# Shaping a minibinder against FabG

Our starting design is a 66-residue minibinder with four helices and a short tail. It sits against FabG, the 3-oxoacyl-[acyl-carrier-protein] reductase of bacterial fatty acid synthesis.

Target sequence: MNTLTGKTALVTGASRGIGRASALALARAGAQVLVHYSSGAQEADAVVAEIRQAGGKADKIAADLRAAEGPHLLAQRTRAIIGDRLDILVANAGISGAATIEETTVEHFDNLFAVNVRAPFFLVQQLLPVMCKGSSIVLLSSLAAHAALGTLSAYAATKGAIDTLVKHFAAALGERGIRVNAVAPGVVPTDMSSFAKTDAGRNFAIGIQALKRMAEPDDVGTAVAFLASEDARWITGDTLHVDGGSKL

Starting design: SDELAEEFEELAEQFLEENGLTQEDLLSDEPNEATGLTAWDIFSKFLTYMVKQGANVDKFQDEFQI

Computed backbone of the complex, before any changes:
Amino acid sequence: MNTLTGKTALVTGASRGIGRASALALARAGAQVLVHYSSGAQEADAVVAEIRQAGGKADKIAADLRAAEGPHLLAQRTRAIIGDRLDILVANAGISGAATIEETTVEHFDNLFAVNVRAPFFLVQQLLPVMCKGSSIVLLSSLAAHAALGTLSAYAATKGAIDTLVKHFAAALGERGIRVNAVAPGVVPTDMSSFAKTDAGRNFAIGIQALKRMAEPDDVGTAVAFLASEDARWITGDTLHVDGGSKL
Amino acid sequence: SDELAEEFEELAEQFLEENGLTQEDLLSDEPNEATGLTAWDIFSKFLTYMVKQGANVDKFQDEFQI
């Protein structure tokens, strides 16, 4: 069933991982998908080609979201391709980084916030003029925002900020009929992960989950597509945990 | 890559040996009777261990999202 037929979507960080899986899930449901990337042009080409080979519509868009004006440029380029209507925004682009509290530098901290918090904030801001009643915004939170995990304190703070932004954006945009939610994944290996091939890697991830298999990016991508759809029309302001029951 | 997988496995084996843990301890729903550590605690300690051993975190961050 093509529940998103006639809808347009922008997915940031869509050349790999959860972003790619989200782009593919949206396209399978019938959406036209704009595949944002920063440095992975060949990977973005592959995602676009896969969507087009399945009969869908897709294009790629480059933007460096570490740059202060990156979200503004991305919004401008998005409008140049789709015109006046964006139905779905998946603000998935993000960076991670591990450092102890003692070793976290100001530069490391600032880079995390620039990409994980500033970029989605201003991307939403800059795309609001082309969003309408029925539009859906999906942000990316994390399991790390909800329980302490190793050396992820600065990263986790950015995802806690996302959880907060979801509430404030949903409240402000609800009168326009725009929904705003997040997904909070657990450990999700990339499509080409060497980590997932090792016994240790599998056991670390599976050991913290109620569901005892490795997650795949599509486990999250289908949840993103659900939140984007009319089946989620009464869900706004919430962070959906998509983590196989991690840290229960 | 096979090289990253080998590096990861060696680091994990070293971590487990230094802490008196086994692969089975990573999967337990119960706190370990000898150490008191849950699977969550062990995973969290391993992430810290990787940073302290000078593991190239940039290489591993491309392997998964959390």
């Amino acid at each position: 069933m093509n529940t998103l037929t006639g809808k347009t979507a922008l997915v940031t960080g869509a050349s790999r991982g959860i972003g790619r899986a989200s782009a593919l899930a949206l396209a399978r449901a019938g959406a036209q998908v704009l595949v944002h990337y920063s440095s992975g042009a060949q990977e973005a080409d592959a995602v676009v080609a896969e969507i087009r080979q399945a009969g869908g519509k897709a294009d790629k868009i480059a933007a460096d979201l570490r740059a202060a004006e990156g979200p503004h440029l991305l919004a401008q380029r998005t409008r140049a391709i789709i015109g006046d209507r964006l139905d779905i925004l998946v603000a998935n682009a993000g960076i991670s980084g591990a450092a102890t509290i003692e070793e976290t530098t100001v530069e490391h901290f600032d880079n995390l916030f620039a990409v994980n918090v500033r970029a989605p904030f201003f991307l939403v801001q800059q795309l609001l003029p082309v969003m309408c009643k029925g539009s859906s915004i999906v942000l990316l939170s994390s399991l790390a925002a909800h329980a302490a995990l190793g050396t992820l304190s600065a990263y986790a703070a950015t995802k806690g900020a996302i959880d907060t932004l979801v509430k404030h954006f949903a409240a402000a945009l609800g009168e326009r009929g725009i929904r705003v939610n997040a997904v909070a994944p657990g450990v999700v290996p990339t499509d080409m992960s060497s980590f997932a091939k090792t016994d240790a890697g599998r056991n670390f991830a599976i050991g913290i989950q109620a569901l005892k298999r490795m997650a795949e990016p599509d486990d999250v991508g289908t949840a993103v597509a659900f939140l984007a759809s009319e089946d989620a029309r009464w869900i706004t302001g919430d962070t959906l945990h998509v983590d196989g029951g991690s840290k229960l | 890559s096979d090289e990253l997988a080998e590096e990861f496995e060696e680091l994990a084996e070293q971590f487990l040996e230094e802490n008196g843990l086994t692969q089975e301890d990573l999967l337990s729903d119960e706190p370990n009777e000898a150490t008191g550590l849950t699977a969550w605690d062990i995973f969290s300690k391993f992430l810290t261990y990787m940073v302290k051993q000078g593991a190239n975190v940039d290489k591993f961050q491309d392997e998964f999202q959390i």

The binder's first two helices lean on the target helices spanning Ser194 to Ile208. Its third lays Trp40, Phe43 and Leu47 across a nonpolar surface around target Leu149 and Ile208. The fourth helix and tail hydrogen-bond to target loops at Ser96, Val188 and Thr190. All structures here are model-generated, and all binding effects are predicted from them rather than measured.

## The central helices and the tail

Our first candidate combines Phe43 to Tyr, Phe46 to Arg and Ile66 to Val. For this trio, predicted binding is far lower. The binder cannot be placed reliably, so we have no new contacts to inspect. Both original phenylalanines touch target Phe204, and polar replacements may suit that surface poorly.

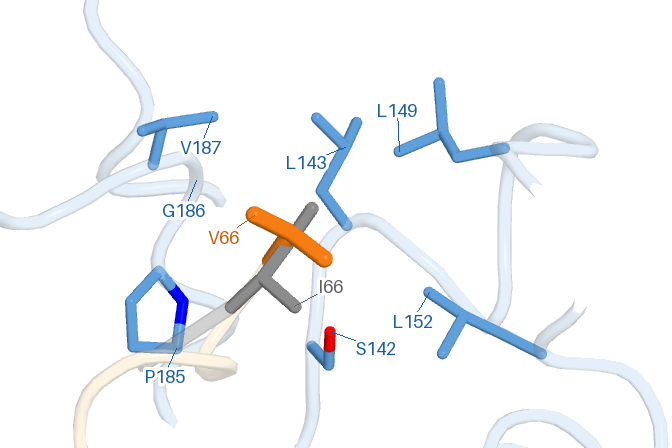
Ile66 to Val, with the old side chain gray, the new one orange, and target residues including Ser142, Gly186 and Val187 blue. Throughout, dashed lines are the polar contacts of just the one model drawn; only those that persist from model to model count as bonds in the text.

Carrying Leu47 to Phe and Gln65 to Asn, the binder is predicted to bind less well than the starting design. Position 47 still touches target Leu149, while position 65 lets go of target Ile18, and binder Glu63 loses its hydrogen bonds to target Thr190. Either mutation could be responsible.

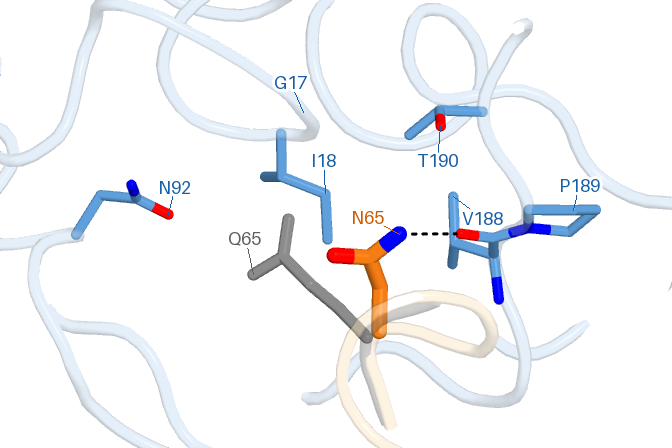
Gln65 to Asn beside target Ile18, Val188 and Thr190.

With Asp58 to Ala, Gln61 to Met and Gln65 to Asn in place, predicted binding rises. Position 61 trades a hydrogen bond to target Ser96 for packing against Ser96, Gly97, Leu152 and Tyr155, and the binder's Ala58 backbone now bonds to that serine. Flexible, nonpolar methionine plausibly fits this patch, though the credit is shared. We carry all three mutations forward as the current lead.

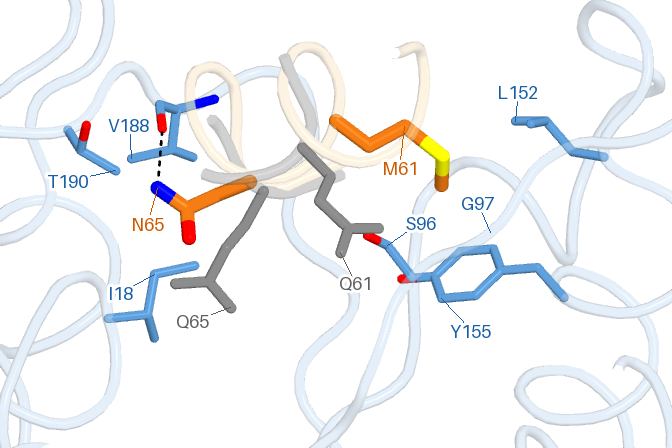
Gln65 to Asn and Gln61 to Met, with target Ile18, Ser96, Leu152, Tyr155 and Val188.

Next come Ala12 to Lys and Leu27 to Asn, and computed binding strength seems far below the current lead's. No dependable bound arrangement emerges. Leu27 rests on target Asn203 and Ile206 in the lead, and Ala12 lies near target Phe195 and Phe204, so lost packing or a crowded charge could be to blame.

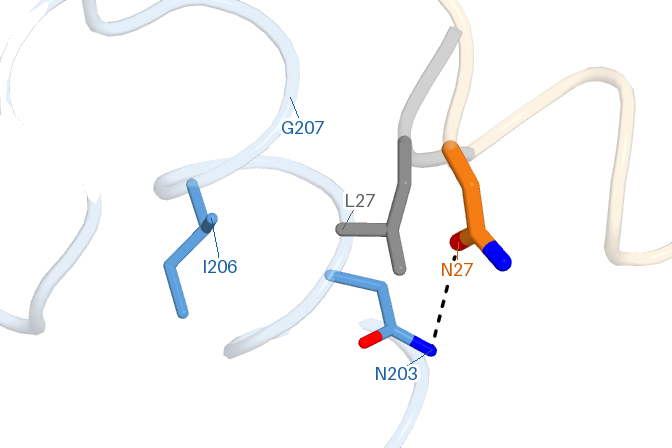
Leu27 to Asn near target Asn203, Ile206 and Gly207.

## Around target Ala148 and Ile208

The binder with Trp40 to Phe and Asn65 to Gln underperforms the current lead in predicted binding. The smaller ring keeps most of its neighbors but no longer reaches target Leu143, and it lacks the NH that bonds to the target's Ala148 backbone. Binder Phe64 also loses a backbone bond to target Val188, so the tail may contribute.

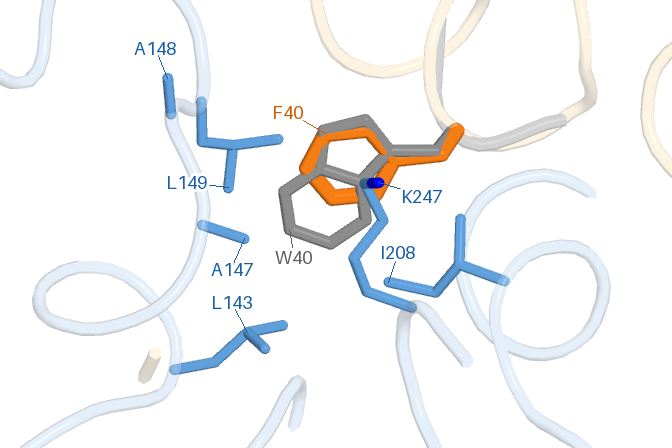
Trp40 to Phe among target Leu143, Ala148, Leu149 and Ile208.

The modeled complex suggests that Trp40 to Val, alone, greatly loosens binding. Tryptophan touches target Leu143, Ala147, Ala148, Leu149, Ile208 and Lys247. Valine reaches only Ile208 and gives up the hydrogen bond. This site apparently needs a broad side chain.

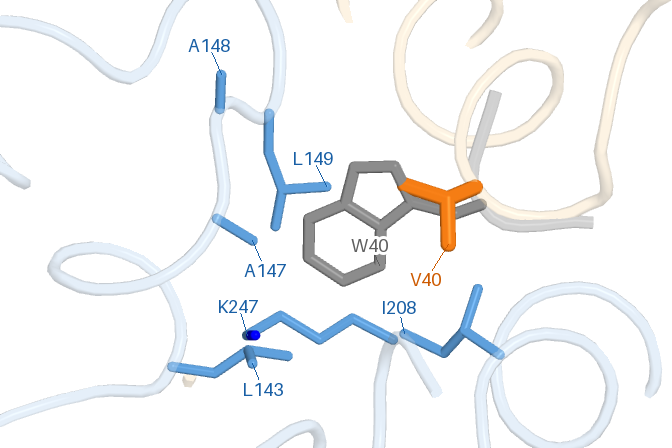
Trp40 to Val, with target Leu143, Ala148, Ile208 and Lys247.

For Trp40 to Phe with Phe64 to Met, predicted binding is lower. Position 40 again loses target Leu143 and the Ala148 bond. Met64 keeps the backbone bond to target Val188 and gains Pro189, but leaves target Phe195 and Gly201. Both mutations may cost useful packing.

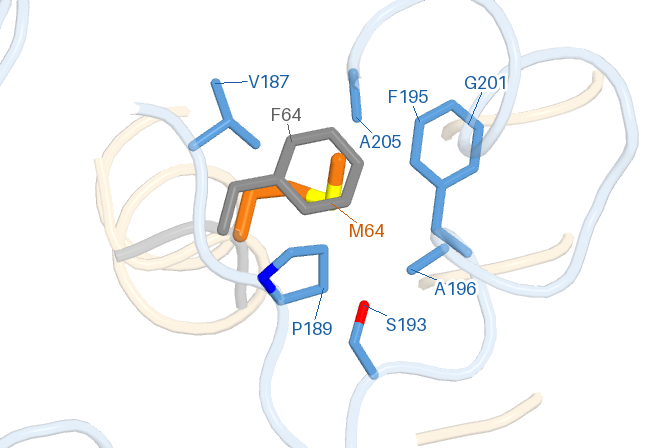
Phe64 to Met beside target Val187, Pro189, Phe195 and Ala196.

Carrying Leu27 to Val, the binder is about unchanged in predicted binding. Valine stays on target Asn203 and exchanges Ile206 for Gly207. A smaller nonpolar residue seems tolerated, but the current lead keeps leucine.

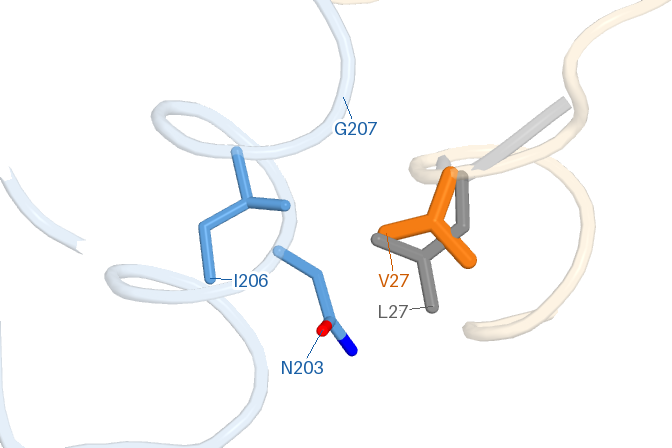
Leu27 to Val against target Asn203, Ile206 and Gly207.

## The tail along target Val188

With Asn65 to Gly in place, predicted binding rises, and this becomes the current lead. Asparagine's packing on target Ile18 and Val188 disappears, and glycine pairs its own backbone with that of Val188, a role binder Phe64 gives up. Glycine's conformational freedom may let the tail settle more comfortably.

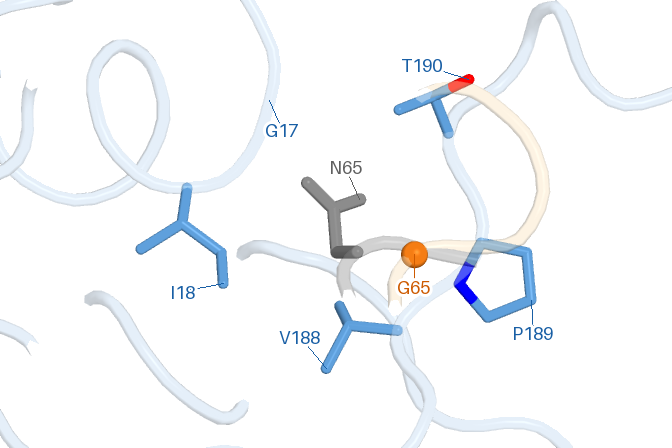
Asn65 to Gly near target Ile18, Val188 and Thr190.

Now take Phe64 to Trp, Gly65 to Trp and Ile66 to Arg: modeled binding strength seems lower than the current lead's. The backbone bond to target Val188 moves back to position 64, and binder Trp65 lies against target Leu149 and Gly186. Binder Arg66 gains a backbone bond to target Ile18 but approaches target Arg16. Charge repulsion or added bulk could explain the drop.

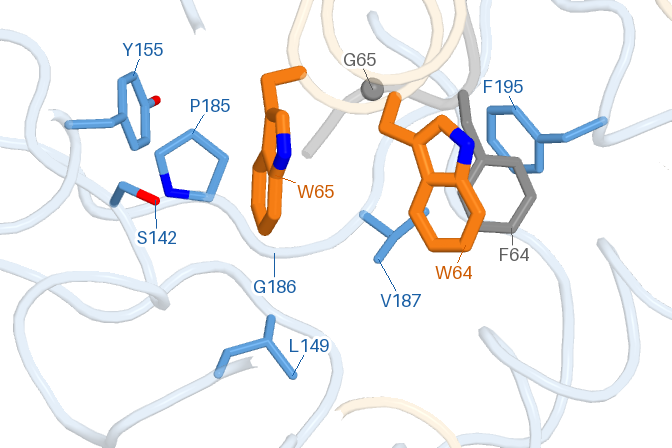
Phe64 to Trp and Gly65 to Trp, with target Leu149, Gly186, Val187 and Phe195.

## The target surface from Ser96 to Glu103

The binder with Asn32 to His and Val51 to Tyr is predicted to outbind the current lead. Where valine touches only target Ala98, tyrosine extends over Ala99, Thr100, Glu103 and Thr151 too, and hydrogen-bonds to Glu103. Binder position 32 makes no lasting contact before or after, so tyrosine is the likelier cause, though it is never tested alone. Both mutations go forward.

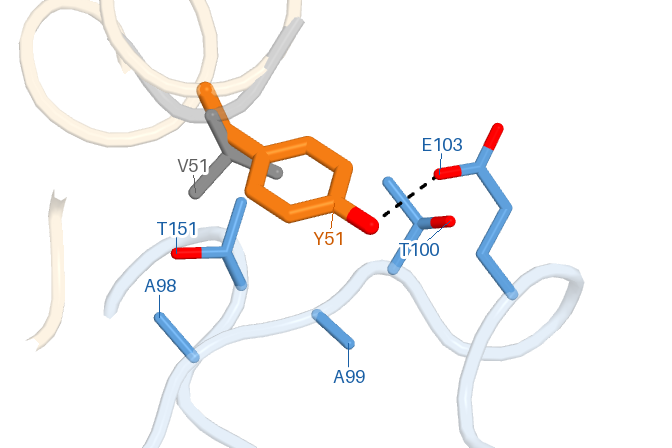
Val51 to Tyr beside target Ala98, Thr100, Glu103 and Thr151.

The modeled complex suggests that Met61 to Asn sharply weakens binding. Methionine lies against target Ser96, Leu152 and Tyr155, whereas the shorter, polar asparagine only grazes the area. This single mutation supports the idea that nonpolar reach matters here.

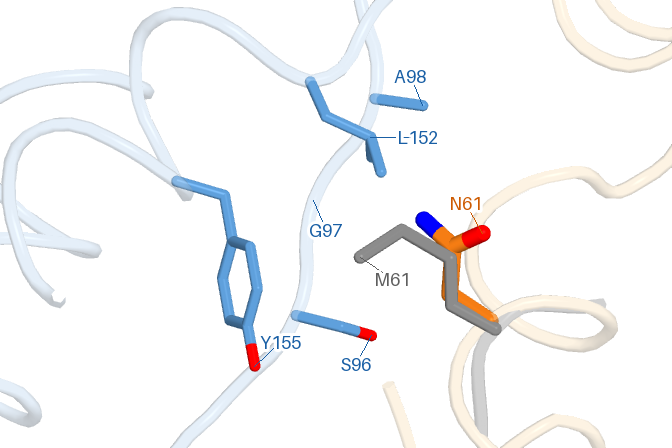
Met61 to Asn near target Ser96, Leu152 and Tyr155.

For Thr48 to Ile, Tyr51 to Arg and Ile66 to Val together, expected binding is much lower. Binder Ile48 adds contact with target Gly150, and position 66 remains peripheral. Arg51 forms a salt bridge with target Glu103 but gives up tyrosine's broad packing, which a charge pair may be unable to replace.

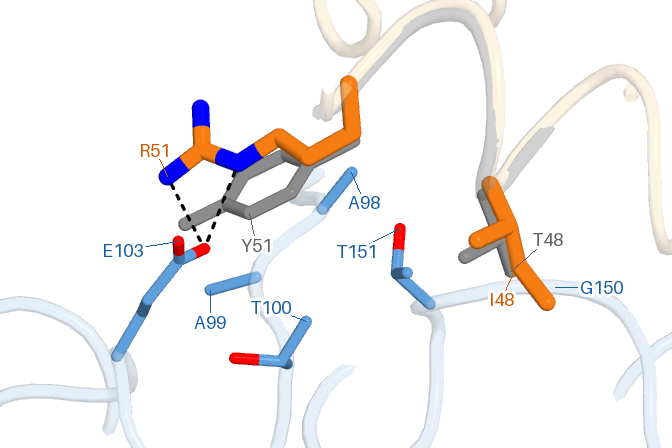
Tyr51 to Arg and Thr48 to Ile, with target Ala98, Glu103, Gly150 and Thr151.

## Around target Phe195 and Phe204

Carrying Trp40 to Phe and Phe60 to Tyr, the binder falls behind the current lead in predicted binding. Position 40 shows the familiar losses, and Tyr60 comes away from target Phe195. Every Phe40 candidate has fared worse, which points toward tryptophan, although each carries a second mutation.

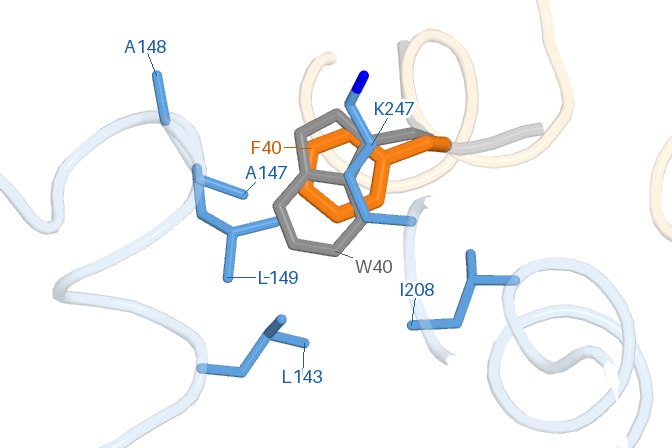
Trp40 to Phe, with target Leu143, Ala147, Ala148 and Lys247.

With Ala5 to Trp, Ala12 to Met and Leu26 to Met in place, predicted binding falls steeply. Binder Met26 retains target Asn203 and Phe204, and Trp5 adds target Thr198. However, binder positions 8, 9 and 12 all leave target Phe195, and binder Phe15 leaves target Phe204. Bulkier residues may be displacing the first helix.

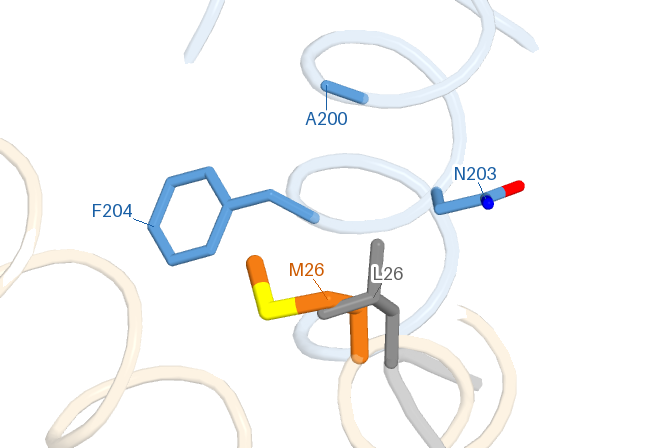
Leu26 to Met beside target Ala200, Asn203 and Phe204.

For the Ile42 to Met candidate, computed binding strength seems higher than the current lead's, and we keep the mutation. Both side chains merely brush target Phe204, so the contacts do not explain the gain.

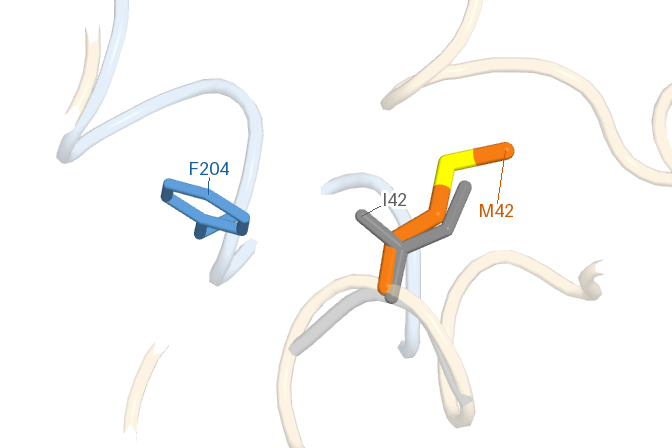
Ile42 to Met near target Phe204.

## The whole interface

That candidate is our best overall, with predicted binding far above the starting design's. It carries Asn32 to His, Ile42 to Met, Val51 to Tyr, Asp58 to Ala, Gln61 to Met and, by way of asparagine, Gln65 to Gly.

Final design: SDELAEEFEELAEQFLEENGLTQEDLLSDEPHEATGLTAWDMFSKFLTYMYKQGANVAKFMDEFGI

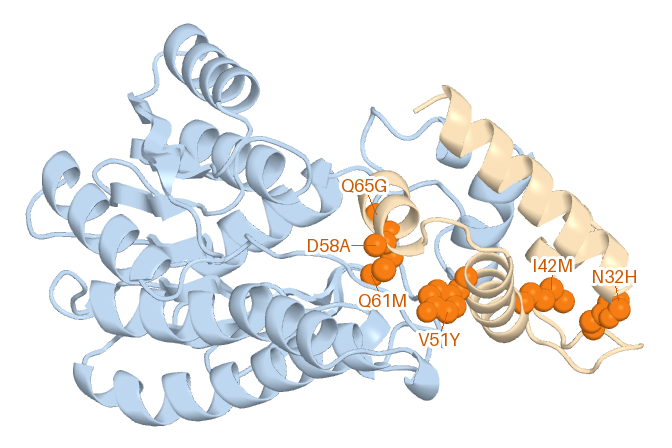
The final complex, with the target pale blue, the binder pale orange, and side chains that differ from the start as orange spheres.

So what does FabG want from a binder? The predictions favor tryptophan at binder position 40, spanning target Leu143 to Ile208 and bonding to the Ala148 backbone. They favor methionine at 61 against target Leu152 and Tyr155, and glycine at 65 along target Val188. Tyrosine at 51 probably helps by combining packing with a bond to target Glu103, while methionine at 42 helps for reasons we cannot see. Position 27 accepts leucine or valine.

The predictions most clearly discourage a small side chain at 40 or a short polar one at 61. Less certainly, because the mutations come in groups, they favor keeping phenylalanines at binder positions 43, 46, 60 and 64 around target Phe195 and Phe204, leaving positions 5 and 12 small, and avoiding a bulky, positively charged tail near target Arg16.